How can a small helical protein recognize a surface that mixes oily side chains, aromatic rings, exposed backbone and charges of both signs? It has to cover the nonpolar parts while finding partners for any polar groups it takes away from water. That is the problem posed by this site on a bacterial DUF4136 domain-containing protein.

The target sequence: MPKALKKLSALMLLGVLGGCSSGHQAPVVDMGTQVIRPASHWPFPAQPRYALAEQYQYSGASTEGWLEPIQQAVSRELDAKGWRSAPLDEADVWVAIGVAGAQDISDDELFARLGMNPGVQAKAGERKGTLAIILLDRQKQEAVWSSAIQLTTDSAIPESERATFSQELATKMLDKLP

The starting minibinder, 73 residues long: NMSLKEMIKEGIELAEEGQRKAREKGLGDQYDNIFDNMLAKLRKMLAEGVDDDEKVRQLYILLFFAHAHVLKQ

Folding the sequences together gives this model.
Amino acid sequence: MPKALKKLSALMLLGVLGGCSSGHQAPVVDMGTQVIRPASHWPFPAQPRYALAEQYQYSGASTEGWLEPIQQAVSRELDAKGWRSAPLDEADVWVAIGVAGAQDISDDELFARLGMNPGVQAKAGERKGTLAIILLDRQKQEAVWSSAIQLTTDSAIPESERATFSQELATKMLDKLP
Amino acid sequence: NMSLKEMIKEGIELAEEGQRKAREKGLGDQYDNIFDNMLAKLRKMLAEGVDDDEKVRQLYILLFFAHAHVLKQ
């Protein structure tokens, strides 16, 4: 086989394997309503120090494998914005993260408590999830900004794809930060 | 739709339960400051009213997370 054909074959095989050899179709994701609650007054410096406050990290039972990848994705997104991780008692901002499926806390109840109604409706066979990110002023212990999203998928997102999908979510949910 | 007053009262009960359970588990040093702060805010809101219902909703969600975190410890 000519060397140029080997390179083209490898490229085409990678494209074919990526498109055709997946015996498992990627889940179709419907990103429903996203709600952002911007601060009326932003109390932080331009590049705040942040901490993921342990006491405010929530996962429902059906989403326990999601919390860590989401936490890592949020941290990476904040770092990319020039924020710095810090110990809990030195941070300007505490970050609260909650993720839940339909069977844990009602997704509609979570959205109603965030002031949203109605949420996304899952069709038969679909999975539904809610993710909330809340930023607190550490000194005042008050929420100053939040973002929440509700989504459905037609099949489970594979464990191997959780990190990539979590990064897409964090980027989308945090893109409106001041 | 739960009224804001009902949400505040439920929040107080949830915070009191969360703090009691944290202390029973020997976790008072981790949680007392948070629950004391939440209770002070909720009791003030109940007595004086609120001018921003979004603050009640966000406080309740944070309280729900902290309470659930205690239960899982």

Every structure and outcome here is computed, and none has been checked by experiment. The binder meets the target mainly through helix 3, with help from helix 2. Each variant is made from the best design so far, and only improvements are carried forward.

## R57K

Problem: Relative to the starting design, would R57K in helix 3 be expected to raise or lower binding?

Solution: Neither; it would likely leave binding unchanged. Lysine rests against target R113 as arginine does, but loses the hydrogen bond to the backbone of target A112. That bond apparently adds little.

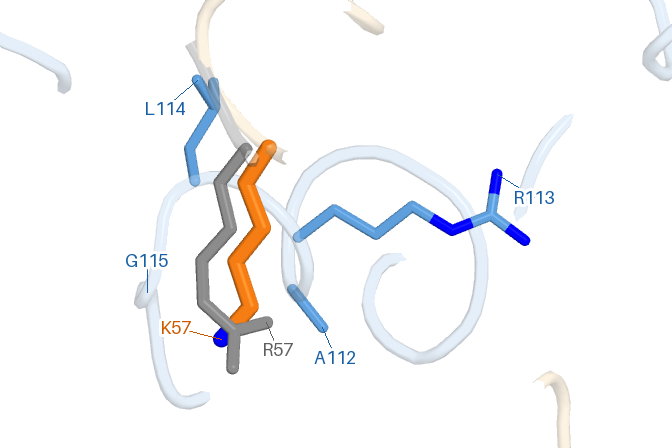
R57K beside target A112, R113 and L114, with the old side chain gray, the new one orange and target residues blue. Throughout, dashed lines are the polar contacts of just the one model drawn; the description keeps to bonds found in a majority of the models.

## Q30K and N33D

Problem: Do Q30K and N33D, both in helix 2, compromise recognition of the target?

Solution: No, predicted recognition improves, and both are carried forward. Binder K30 keeps the backbone hydrogen bond to target Q55 and adds packing and a salt bridge with target E54. Position 33, previously without a steady partner, now grazes target Q141. The new charge pair is a plausible cause, but neither replacement is tested alone.

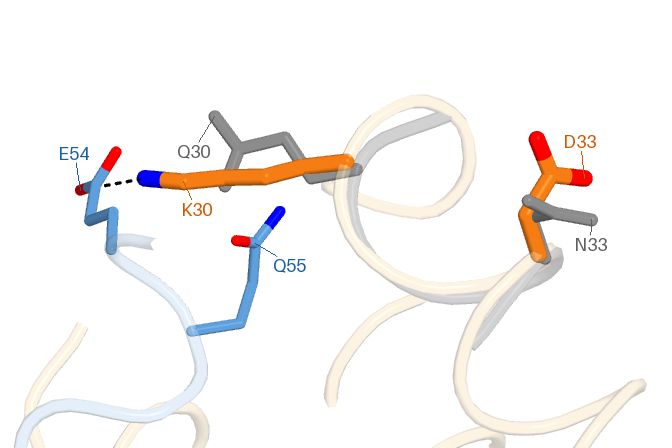
Q30K and N33D with target E54 and Q55.

## E54M

Problem: Would E54M, in the binder's helix 3, make it better?

Solution: Probably not; it looks unchanged. The glutamate forms a salt bridge with target R37, whereas methionine simply lies against R37 and reaches target L114. Binder Q58 also gains a hydrogen bond to target S146. These gains may offset the lost charge pair.

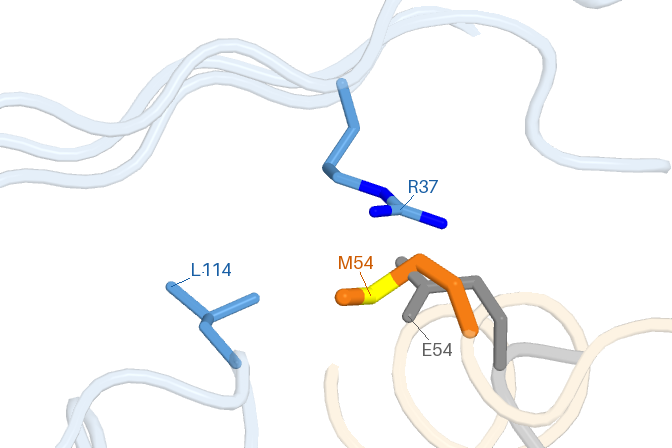
E54M with target R37 and L114.

## F65A

Problem: Is the F65A variant, altered in helix 3, predicted to bind more strongly?

Solution: No, it is predicted to bind far more weakly. The phenylalanine covers target Y56, Y58 and the strand from A96 to G98. With alanine, no reliable binding arrangement emerges, presumably because a methyl group cannot fill the ring's space.

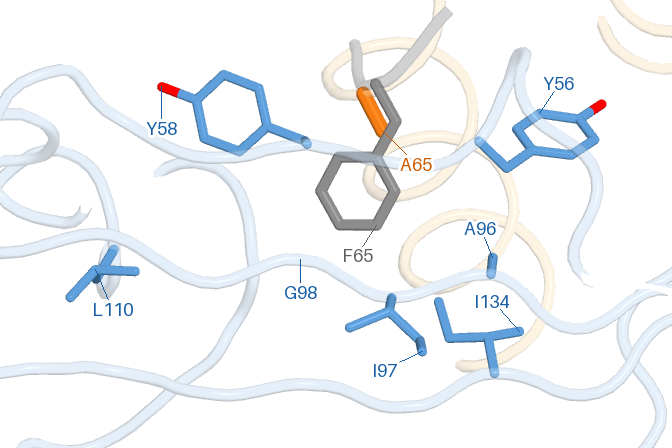
F65A with target Y56, Y58 and A96 to G98.

## L62F

Problem: True or false: L62F, in helix 3, would outperform the best design so far.

Solution: False, it is expected to underperform badly. Leucine fits against target Y56, I134 and L136; phenylalanine trades L136 for A96, and the binder shifts. Binder F65 finds additional neighbors, but K30 and Y31 lose contacts with target E54 and Q55. The ring seems too bulky for this spot.

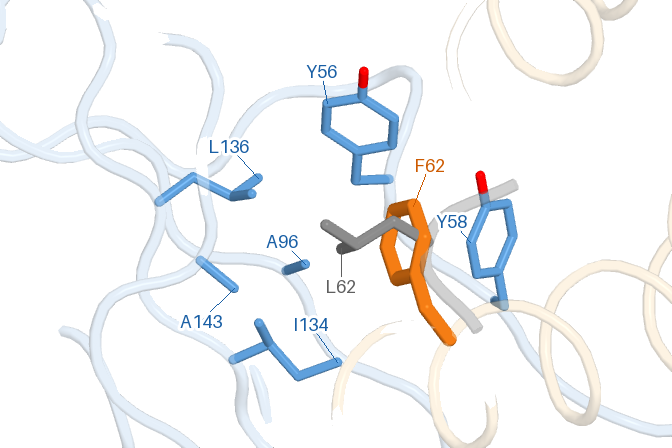
L62F among target Y56, A96, I134 and L136.

## Q58T

Problem: Any binding penalty from Q58T in helix 3?

Solution: None; the prediction is a bonus, and T58 is carried forward. Glutamine touches target A143, while threonine touches both A143 and I134, although binder F65 loses contact with target A96. A short, branched side chain with a methyl group probably suits this nonpolar patch better than a long amide.

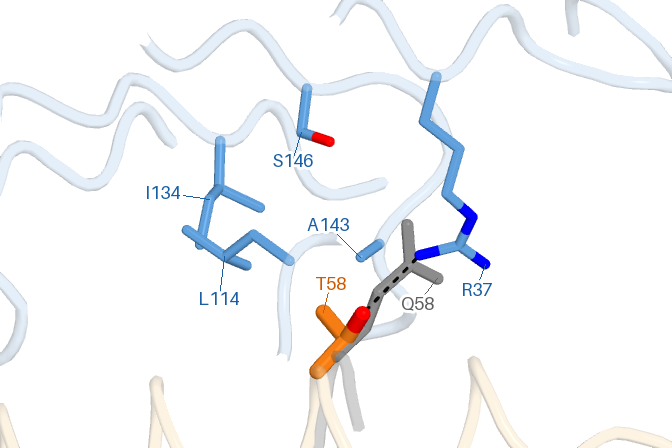
Q58T with target I134, A143 and S146.

## Y60V and L62D

Problem: Would Y60V with L62D, both in helix 3, be expected to raise or lower binding?

Solution: Lower it sharply, most likely. Beforehand, binder Y60 leans on target R113, and L62 on target Y56, I134 and L136. The variant cannot be placed with confidence. Burying aspartate's charge among nonpolar groups should be costly, though losing the tyrosine may contribute.

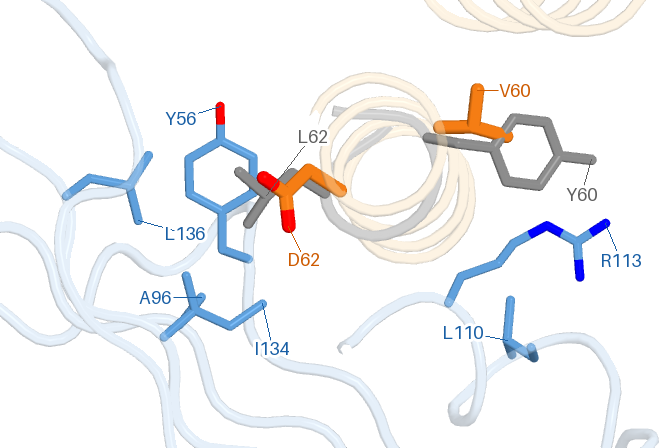
L62D and Y60V laid onto the earlier design's pose, near target Y56, R113, I134 and L136.

## K41Y and K55H

Problem: Do K41Y in helix 2 and K55H in helix 3 compromise recognition?

Solution: Yes, predicted recognition is severely compromised. Binder K41 donates hydrogen bonds to the backbone of target K140 and Q141, whereas tyrosine only brushes target E142. Histidine at 55 contacts E142 more fully than lysine does, but helix 2 loses contacts with target Y56 and Q55. K41 may anchor that helix, though the two replacements cannot be separated.

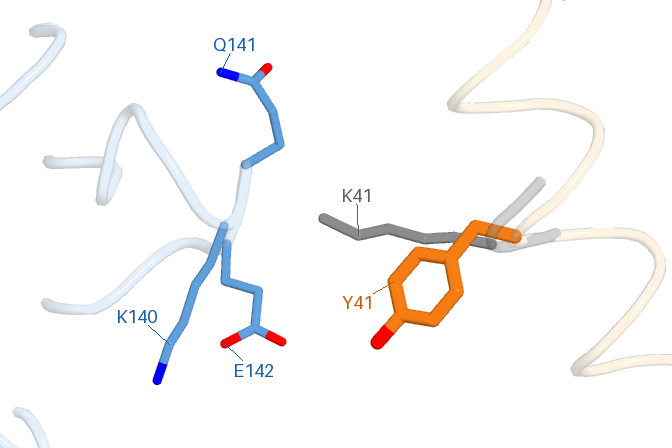
K41Y beside target K140, Q141 and E142.

## F65I and H69S

Problem: Would F65I with H69S, a turn apart in helix 3, make the binder better?

Solution: Probably not; it looks far worse. Isoleucine retains target Y56 and G98 but misses Y58. Binder H69 lies against target E54 and Q55 and hydrogen-bonds to the E54 backbone; serine offers only a bond to the Q55 backbone. Both side chains shrink, and the lost packing at either could be responsible.

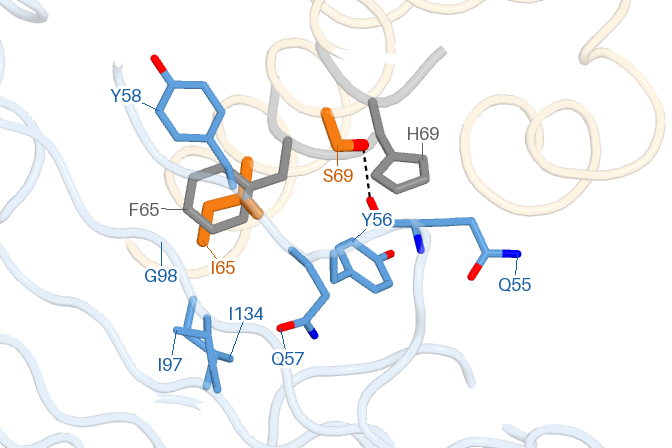
F65I and H69S with target Q55, Y56, Y58 and G98.

## K72D

Problem: Is K72D, at the end of helix 3, predicted to strengthen binding?

Solution: No, predicted binding is much weaker. Lysine hydrogen-bonds to the backbone of target S59 and pairs with target E64, while aspartate makes no lasting contact. It cannot donate that bond, and E64 probably repels it.

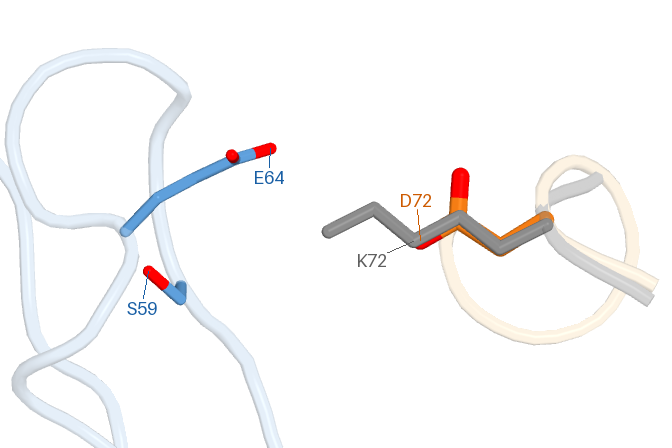
K72D with target S59 and E64.

## F65Y and K72L

Problem: True or false: F65Y with K72L would outperform the best design so far.

Solution: False, it is predicted to fall far behind, with no dependable model of the complex. Tyrosine adds a hydroxyl where binder F65 meets target Y56, Y58 and G98, and leucine cannot reproduce the polar contacts of binder K72. Either could do the damage, so tyrosine alone remains an open question.

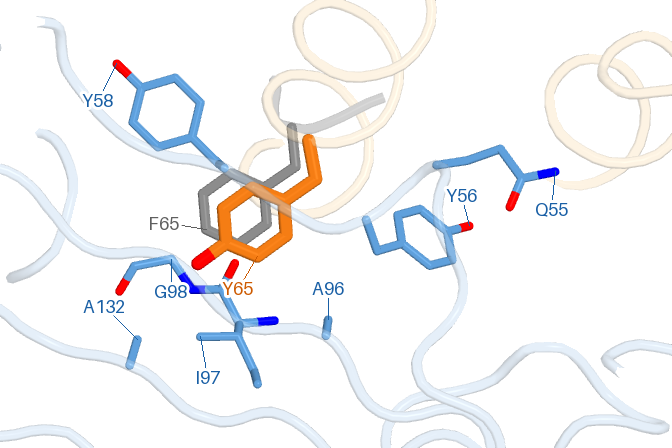
F65Y laid onto the earlier design's pose, near target Y56, Y58 and G98.

## L63A

Problem: Any binding penalty from L63A in helix 3?

Solution: None; it is a computed bonus, and A63 is carried forward. Neither side chain steadily touches the target. Elsewhere, binder M2 reaches target R113, while binder K30 loses its bond to target Q55 and L62 its contact with target I134. These contacts do not explain the gain.

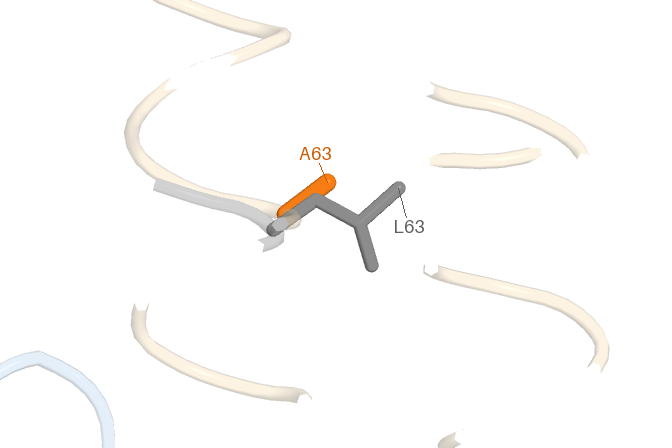
L63A, with no target residue close enough to draw.

## A68E

Problem: Would A68E in helix 3 be expected to raise or lower binding?

Solution: Neither; predicted binding stays about the same. Alanine and glutamate both touch target Y58. Perhaps glutamate's carbon stem preserves the contact while its charge stays in water.

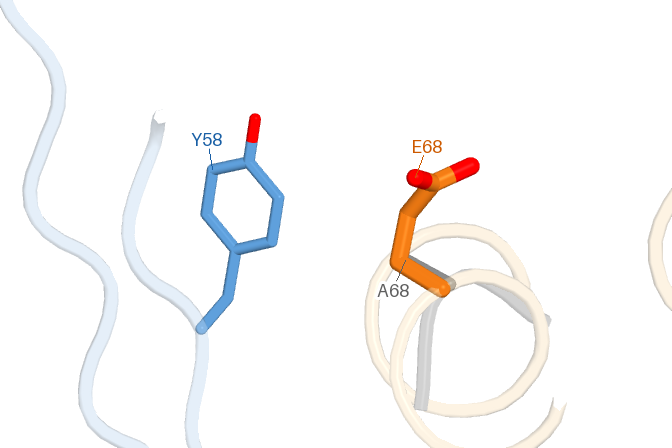
A68E beside target Y58.

## E54D

Problem: Does E54D in the binder compromise recognition?

Solution: No, modelled recognition is unaffected. The shorter aspartate keeps both the packing and the salt bridge with target R37. Since methionine also ties here, the position seems to demand neither a particular length nor a charge.

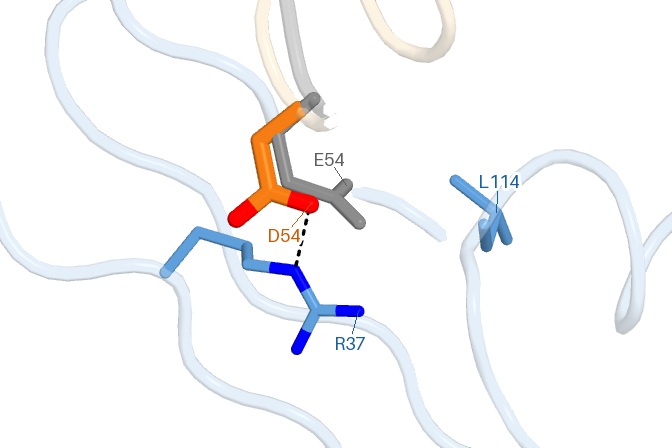
E54D with target R37 and L114.

## M2W and L62Y

Problem: Would M2W, in the binder's opening loop, together with L62Y make it better?

Solution: Probably not; it looks much worse. Binder M2 touches target R113 and L62 touches target Y56 and L136, but the variant has no convincing bound position. The result with L62F suggests that a ring at 62 is again troublesome, though tryptophan may share the blame.

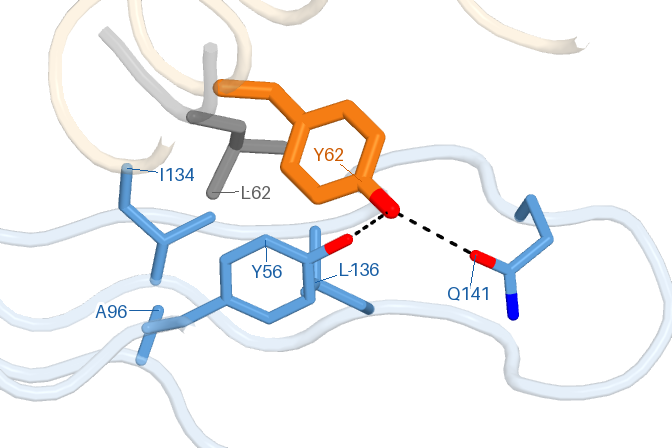
L62Y among target Y56, A96, I134 and L136.

## F65I

Problem: Is the variant with F65I alone predicted to bind more strongly?

Solution: No, it is predicted to bind far more weakly. Isoleucine touches target Y56 and Y58 but loses G98, and contacts regained by binder K30 do not compensate. Being hydrophobic seems insufficient here; the reach and flat face of phenylalanine probably matter.

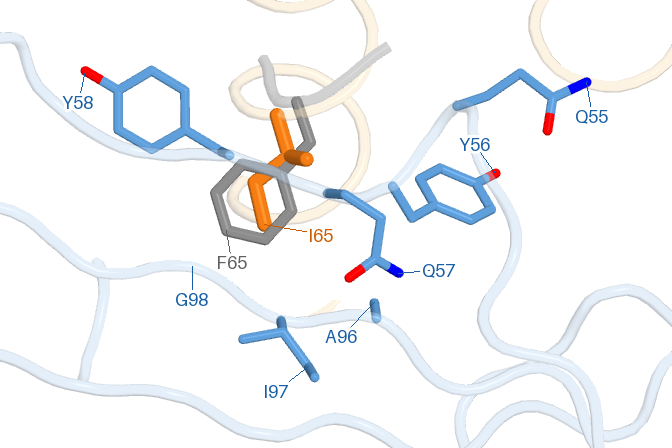
F65I with target Y56, Y58 and G98.

## R57D

Problem: True or false: R57D would outperform the best design so far in binding.

Solution: False, the two are predicted to tie. Arginine's hydrogen bond to the backbone of target R113 gives way to a salt bridge with its side chain. Meanwhile binder M2, E10 and Y60 each lose an interaction with R113, which appears merely to exchange partners.

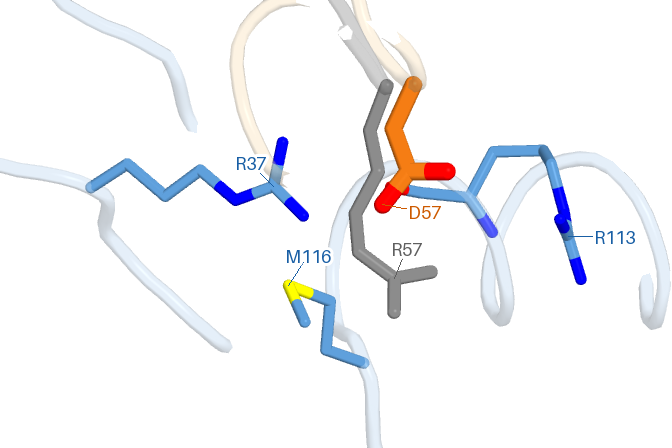
R57D with target R37, R113 and M116.

## F64H

Problem: Any binding penalty from F64H in helix 3?

Solution: None is predicted, and no bonus either. Phenylalanine touches target Y58 and L110, and histidine keeps only L110. Binder E10 and Y60 also lose their polar links to target R113. A smaller, more polar ring seems adequate here.

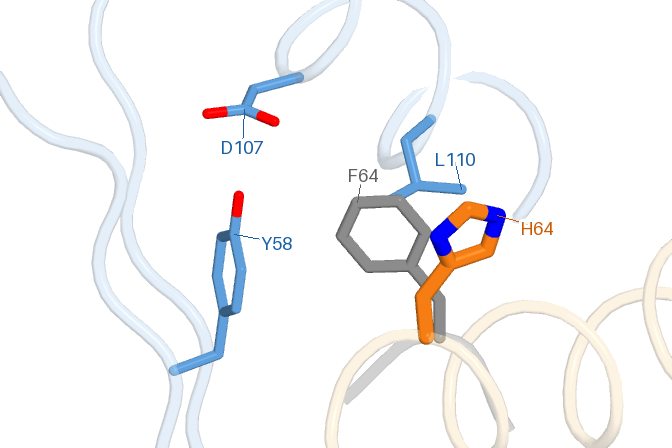
F64H with target Y58, D107 and L110.

## What this target wants

The best design overall carries Q30K, N33D, Q58T and L63A. Its interface is modelled with confidence, and its predicted binding is far better than that of the starting design.

Its sequence: NMSLKEMIKEGIELAEEGQRKAREKGLGDKYDDIFDNMLAKLRKMLAEGVDDDEKVRTLYILAFFAHAHVLKQ

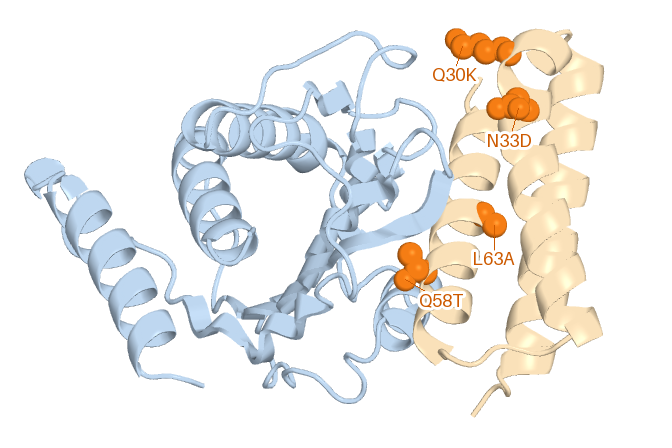
The final complex, with the target pale blue, the binder pale orange and side chains that differ from the start as orange spheres.

The predictions favor a closely fitted nonpolar center on helix 3: phenylalanine at binder position 65 against target Y56, Y58 and G98, and leucine at 62 against target Y56 and L136. They disfavor alanine or isoleucine at 65 and phenylalanine at 62; tyrosine and aspartate at 62 also fare badly, though only tested alongside other replacements. Nearby they prefer threonine at 58, facing target I134 and A143, and, for unclear reasons, alanine at 63.

Around that center, they favor lysine over aspartate at binder position 72, near target S59 and E64. Paired replacements give less certain support for binder K41 and H69, which hydrogen-bond to the target's backbone, and for K30 with D33, facing target E54 and Q141. Binder positions 54, 57, 64 and 68 accept the replacements tried without benefit, so they are the safer places to vary while the fit at 62 and 65 and its polar surroundings are preserved.